The target is a glycosyltransferase from Jeotgalicoccus sp. WY2.

Target sequence: MPDKGEYNIPESTKIVLYQGGMQEGRGLFKLLDAFKNINGKLIMLGDGKERQNLIDYHSELELENKVIFIDRVPYKELRSYTKSADIGIQFLENTNFNHYSASSNKLFEYLMAHVPVIGSDLPEIKKVIEEEKVGLTVEESNTTELQQAIQKLIDDEGKSNYFKKNTQRAKHKYNWDNEKQILNNIYYEI

Starting minibinder: MSERFRRRVLERFRERAREEYGNFEEELADLPPGEKGFYFLSFVFYLLPPEEIREIVREVKEEMR

Predicted structure:
């Protein structure tokens, strides 16, 4: 269980989580740009080729008090971070279709943890988020849209709670079928 | 995709998780039974590189050709 005191986070502070690979083409630099004007904390959890570049960039933007980088952790601890988040970020860049199926699993991890999602404006992600009403979709290259979507969920507790409650229904709808869909996607990609 | 293929891939994932991690069941022990399948896949994708996952699926595909 993440301890907000350990990271000097007040108990009332909203936490936005990105969990996953910090790879090129994931819109993560735009996420940092957006956080310049967001009242909340961002946890960047994971590793990847761009991790050090993102750390350097967040310092250049003077975001040390808003953005916390956490290296890879055991899976049970990862699940604890996910359950503790107020908002989950699900980004897919359309520049590398070969990684599409592996990345889509994060959306369902947020749903299983009852965390509202801000996700890419890509057909498969958008369909789930909008049909199940579990969050918002954005064009992640659009810093203003991203900032406004995140701040909206931080500021509007009623809307955030509405999305959170809907994840409980979506969780049951997608639970078992998700395993088969993931394996099917891999089967037909190769 | 056949049910036999799916079971075979899951068997390979379990074998590989034990080799790489050991007693991975402790990571999943506190999960509700109905959610363990999803979280097992999520664990495997967290543990193994994507290319290794694809290689396992390819090998099972060829095995059952």
């Amino acid at each position: 269980m993440p301890d907000k005191g350990e990271y000097n986070i007040p108990e009332s502070t909203k936490i936005v989580l990105y969990q996953g690979g910090m790879q090129e083409g994931r819109g993560l630099f735009k996420l940092l740009d957006a956080f310049k004007n967001i009242n909340g904390k961002l946890i960047m959890l994971g590793d990847g080729k761009e991790r050090q570049n993102l750390i350097d960039y967040h310092s250049e933007l003077e975001l040390e008090n808003k953005v916390i980088f956490i290296d890879r952790v055991p899976y049970k601890e990862l699940r604890s971070y996910t359950k503790s988040a107020d908002i989950g970020i699900q980004f897919l860049e359309n520049t590398n279709f070969n990684h599409y199926s592996a990345s889509s699993n994060k959306l369902f991890e947020y749903l299983m943890a009852h965390v509202p999602v801000i996700g890419s404006d890509l057909p498969e992600i958008k369909k789930v988020i909008e049909e199940e009403k579990v969050g918002l979709t954005v064009e992640e290259s659009n810093t203003t849209e991203l900032q406004q979507a995140i701040q909206k969920l931080i500021d509007d507790e009623g809307k955030s709670n509405y999305f959170k409650k809907n994840t409980q229904r979506a969780k049951h709808k997608y639970n078992w079928d998700n395993e088969k869909q993931i394996l099917n996607n891999i089967y037909y990609e190769i | 995709m056949s049910e036999r293929f799916r079971r075979r891939v899951l068997e390979r994932f379990r074998e590989r998780a034990r080799e790489e991690y050991g007693n991975f069941e402790e990571e999943l022990a506190d999960l509700p039974p109905g959610e363990k399948g999803f979280y097992f896949l999520s664990f495997v994708f967290y543990l193994l590189p994507p290319e290794e996952i694809r290689e396992i699926v390819r090998e099972v595909k060829e095995e059952m050709r």

Every structure and binding effect here is computed rather than measured.

Does L31F/Y46N/V57I/K61R compromise recognition of the target?

Prediction: Yes, severely, and no reliable complex emerges. In the parent (the best design so far, here the starting one), Tyr46 lies against the target's Arg72, Val73, Tyr75 and Leu78. Asparagine probably covers that patch poorly, although the other substitutions also alter contacting residues.

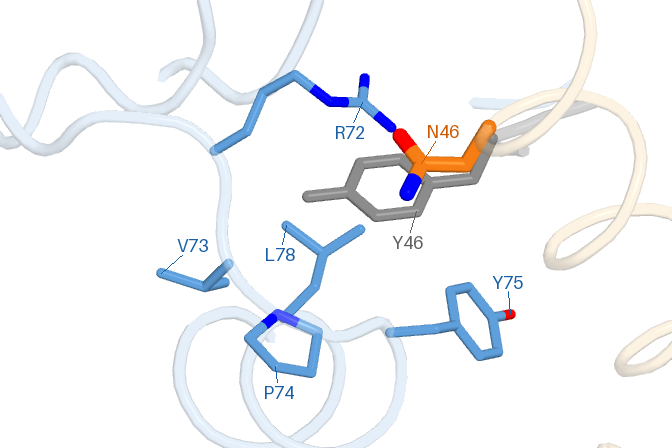
Y46N on the parent's pose near target Arg72, Val73 and Tyr75, with the old side chain gray, the new orange and target residues blue. Here and below, any dashes link polar atoms that lie close in one sampled model; only those that persist from model to model count as bonds in the text.

Is the F13Y/G34Y/F38N/V57W variant expected to bind more strongly?

Prediction: No, it appears to bind far more weakly, with no dependable placement. The parent's Phe38 nestles among target residues including Phe108 and Met112, while Gly34 hydrogen-bonds through its backbone to target Asn175. Removing a buried ring or crowding that close approach could each be costly.

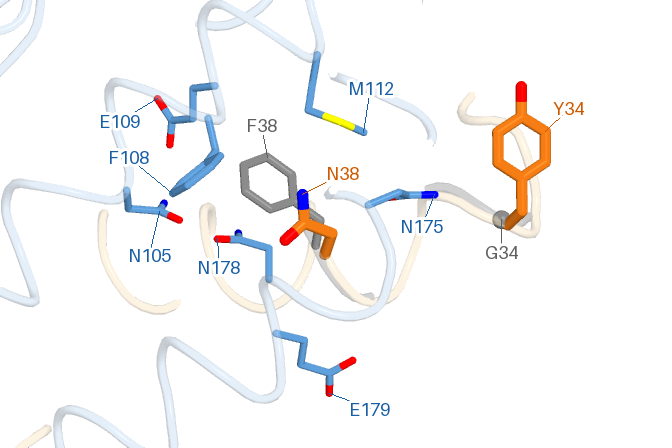
F38N and G34Y on the parent's pose, beside target Phe108, Met112 and Asn175.

Is the R6E/E35L/F43I/F45Y version a better binder than the parent?

Prediction: No, it's much poorer, and its position is uncertain. The parent's Arg6 and Glu35 form salt bridges with target Glu179 and Lys171, which neither replacement can make. Tyr45 also brings a hydroxyl to a largely nonpolar contact with target Ile182 and Ile186.

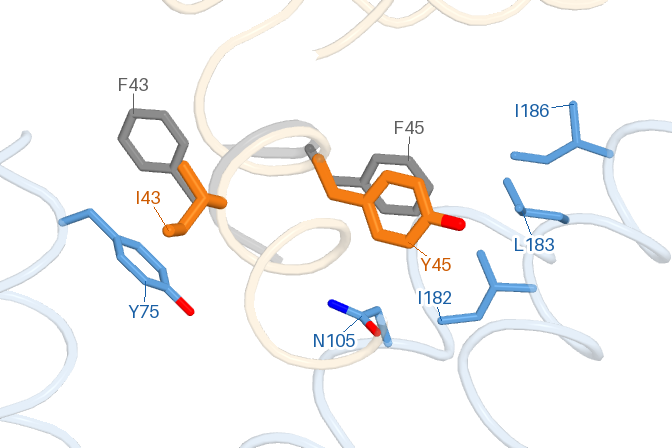
F45Y and F43I on the parent's pose, near target Tyr75, Ile182 and Ile186.

What does E27Y/E35D/Y39M/Y46V do to binding?

Prediction: Little. The design is about level with the parent, which stays, but it sits differently. Binder residues 39 and 46 leave target Tyr75 for Phe108, while the new Tyr27 reaches Tyr75 and hydrogen-bonds to target Glu109. Asp35 keeps the salt bridge to target Lys171. New contacts seem to offset the lost ones, so Tyr46 is replaceable in this shifted arrangement.

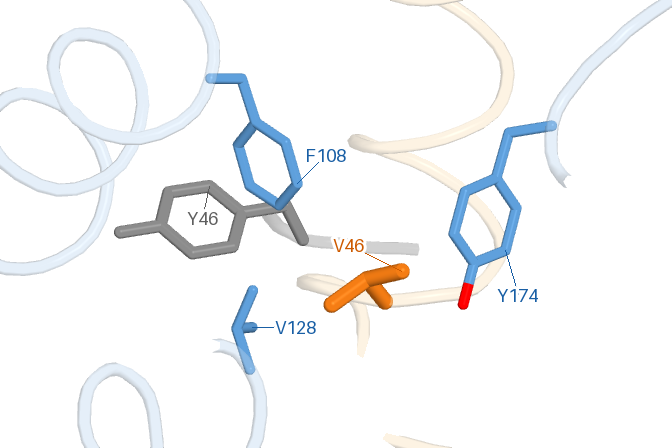
Y46V with the old binder laid onto the new pose, near target Phe108 and Tyr174.

Does E35W/F38M/L41N/S42A compromise recognition?

Prediction: Yes, badly, leaving no trustworthy pose. All these residues lie on the binder's third helix. The design gives up the charge at 35, the ring at 38 and the Ser42 hydroxyl that bonds to target Tyr75 and Glu109. Their separate costs are unknown.

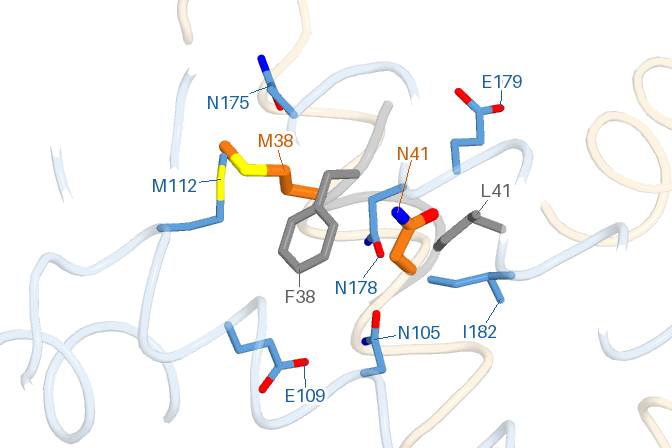
F38M and L41N on the parent's pose, near target Met112, Glu179 and Ile182.

Is the F45L/R54Y variant expected to bind more strongly?

Prediction: Yes, it appears to, and it becomes the parent. Arg54 touches only target Ile190, whereas Tyr54 also meets Asn98, Ile186 and Glu189, hydrogen-bonding to the last. Leu45 keeps target Asn105 but loses Ile182 and Ile186. The tyrosine's wider footprint is a plausible source of the gain, though neither substitution is tested alone.

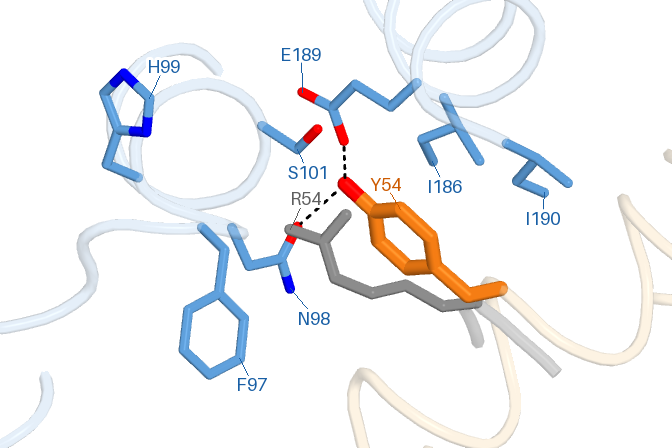
R54Y among target Asn98, Ile186, Glu189 and Ile190.

Is V9F/L10M/G34E/E35S a better binder than the parent?

Prediction: No, it's far poorer, with no convincing complex. Serine cannot replace the binder's salt bridge to target Lys171, and Glu34 adds bulk where glycine approaches Asn175. The binder's contact with target Leu183, through positions 9 and 10, may also suffer.

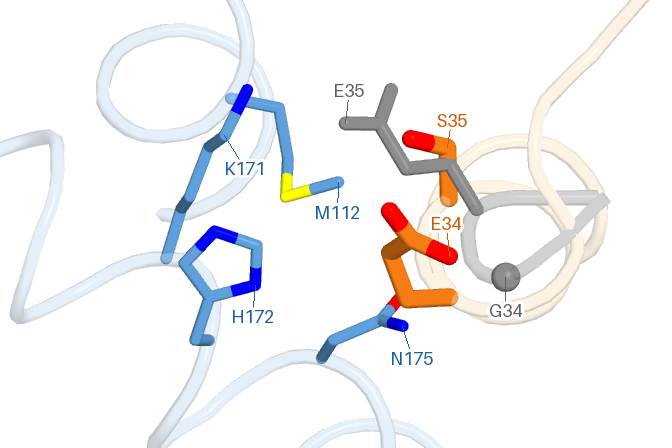
E35S and G34E on the parent's pose, near target Lys171 and Asn175.

How does S42N/F43W affect binding?

Prediction: Decline, a steep one, without a reliable pose. The parent's Ser42 hydrogen-bonds to target Tyr75, Asn105 and Glu109, and Phe43 rests on Tyr75. Both replacements are larger, so either might crowd this spot.

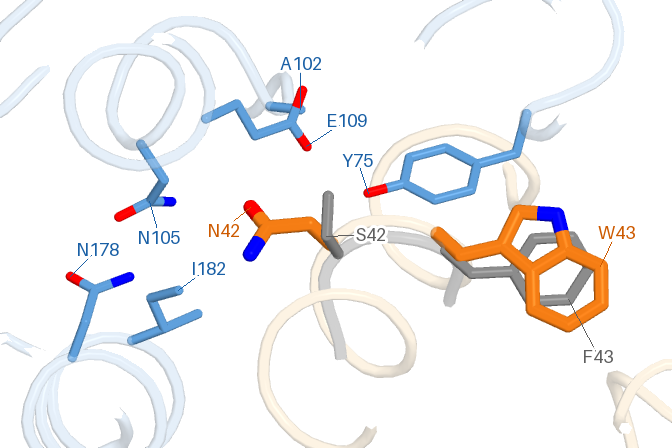
S42N and F43W near target Tyr75, Asn105 and Glu109.

Does E27H/L45Q compromise recognition?

Prediction: Yes, greatly, and the binder finds no clear seat. The parent's Glu27 bonds to the backbone of target Lys76, and Leu45 lies against target Asn105. Like tyrosine earlier, glutamine adds a polar group at 45, hinting that this site prefers pure hydrocarbon, though His27 may contribute.

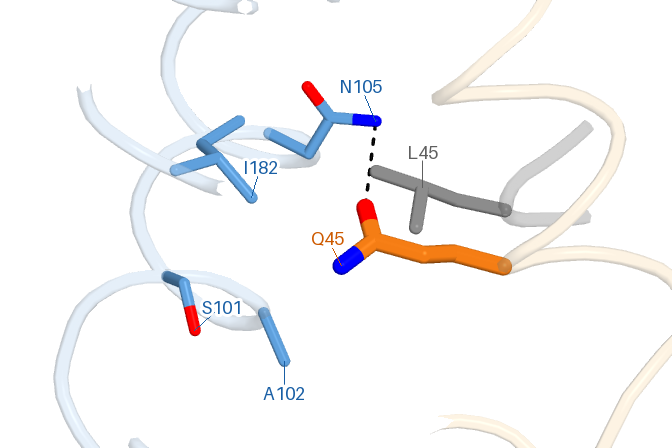
L45Q near target Asn105 and Ile182.

Is L10P/E27D/G34Q/Y39W expected to bind more strongly?

Prediction: No, it appears far weaker, with an unresolved pose. Proline probably disrupts the binder's first helix where Leu10 meets target Leu183. Gly34 again gains a side chain, and tryptophan may not fit where Tyr39 touches target Tyr75, Arg79 and Met112.

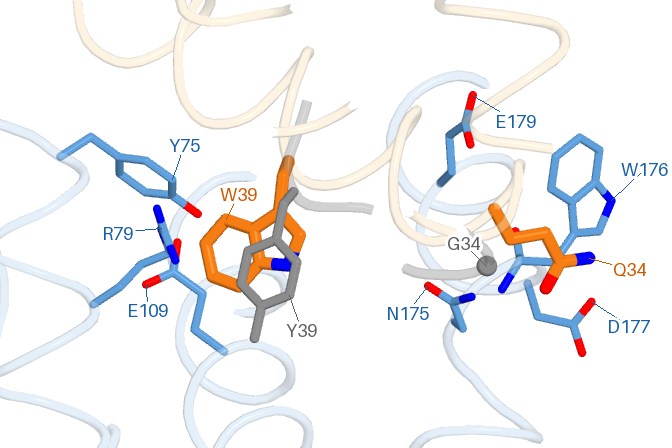
Y39W and G34Q on the parent's pose, near target Tyr75, Arg79 and Asn175.

Is E26F/F38L/Y46L/Y54H a better binder than the parent?

Prediction: No, it's much poorer and cannot be placed with confidence. Several contacting aromatics shrink together. Leu38 likely covers less of target Phe108 and Met112, and Leu46 lacks the hydroxyl available to bond with the backbone of target Val73.

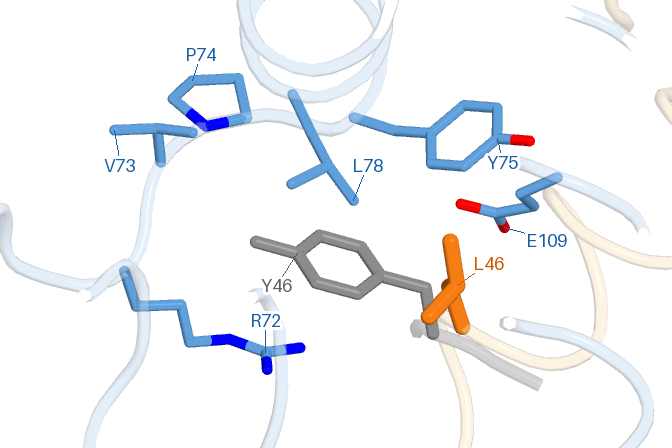
Y46L on the parent's pose, near target Arg72, Val73 and Tyr75.

What does R6Y/S42N do to binding?

Prediction: Decline, again without a dependable complex. Tyr6 cannot keep arginine's salt bridge to target Glu179. Still, Asn42 has now appeared in two weaker designs, suggesting that the space between target Tyr75, Asn105 and Glu109 suits the smaller serine.

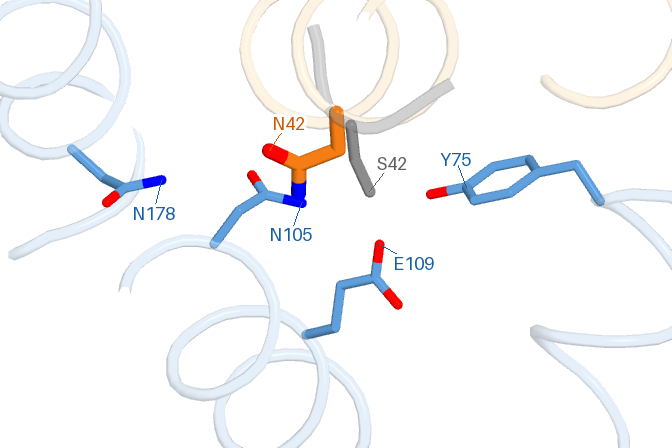
S42N on the parent's pose, near target Tyr75, Asn105 and Glu109.

Does A29S/L31V compromise recognition?

Prediction: No, recognition improves, and both substitutions carry forward. In this binder loop, Ser29 now grazes target Lys76, while Val31 has less contact with target Arg79 than leucine does. Elsewhere, binder Leu28 regains target Tyr75, and Leu41 reaches target Leu183 as Phe13 withdraws. The local contacts don't explain the gain, which may reflect subtle reseating.

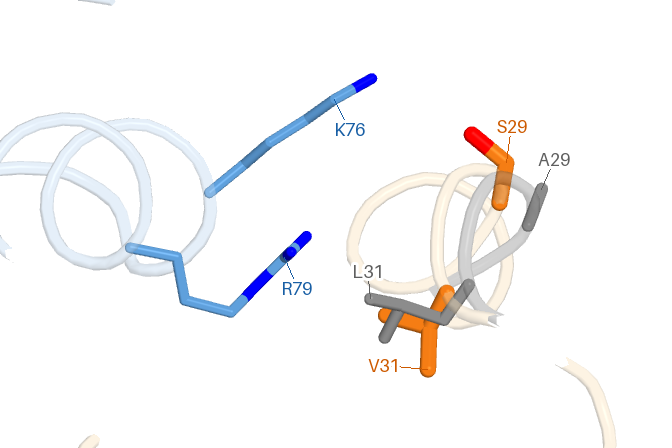
L31V and A29S beside target Lys76 and Arg79.

Is R4E/F43W/L47N/R65Q expected to bind more strongly?

Prediction: Yes, it appears stronger and becomes the parent. Trp43 keeps phenylalanine's contact with target Tyr75, offering a broader ring, and Asn47 brushes target Arg72 and Tyr75. Positions 4 and 65 make no lasting contact, while binder Leu45 gains target Ile182. Credit is hard to assign, but tryptophan's fit here points to Asn42 as the likelier problem in S42N/F43W.

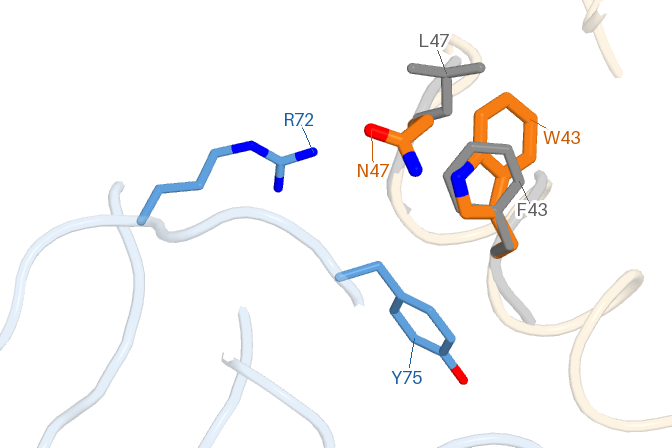
F43W and L47N beside target Arg72 and Tyr75.

Is R6Y/F13L/E20K/L48F a better binder than the parent?

Prediction: Yes, it's the better binder, and the substitutions are kept. Tyr6 gives up the salt bridge to target Glu179 but lies along Lys180 and Leu183 and hydrogen-bonds to Asn184. The other new residues make no persistent target contact, though binder Val9 gains Leu183 and Leu45 gains Phe97. The salt bridge thus looks dispensable, which further implicates Asn42 in R6Y/S42N.

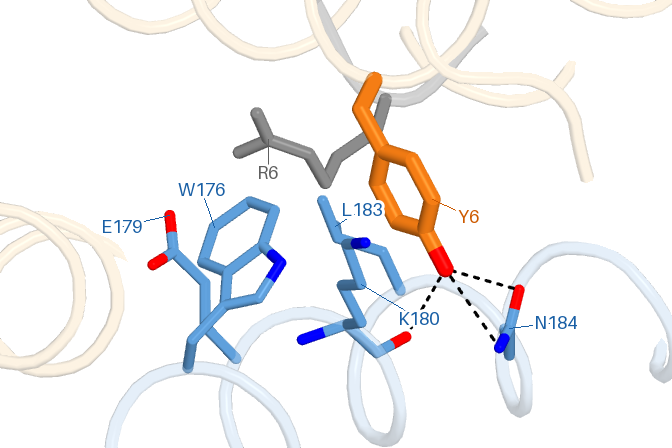
R6Y beside target Glu179, Lys180, Leu183 and Asn184.

This design is the best overall, with a confidently modelled interface and predicted binding far better than at the start.

Final sequence: MSEEFYRRVLERLRERAREKYGNFEEELSDVPPGEKGFYFLSWVLYNFPPEEIYEIVREVKEEMQ

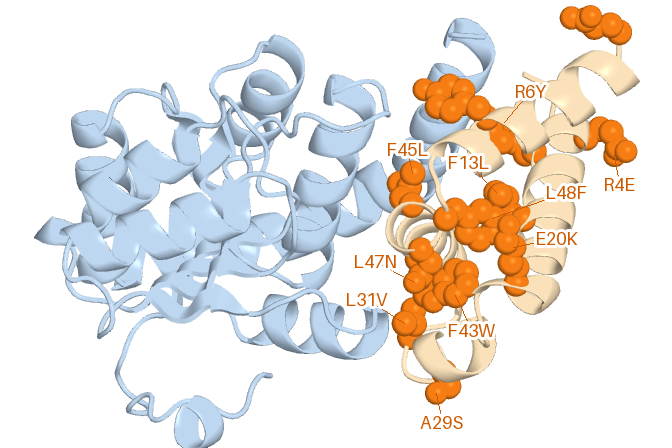
The final complex, with the target pale blue, the binder pale orange and side chains that differ from the start as orange spheres.

So what does this target want? The predictions favor a central binder helix carrying aromatics: Phe38 against target Phe108 and Met112, and Tyr39, Trp43 and Tyr46 around target Tyr75. Alongside them, they favor glycine at 34, an acid at 35 for target Lys171, a small hydroxyl at 42 and a nonpolar side chain at 45.

On the flanks, the favored design covers target Leu183 with Tyr6, Val9 and Leu10, and target Ile190 with Tyr54 and Val57. Both of these tyrosines combine packing with a hydrogen bond.

The predictions disfavor asparagine at 42, polar groups at 45, any of the tested replacements for Gly34 or Phe38, and loss of the acid at 35. Because substitutions always come in groups, these preferences remain inferences.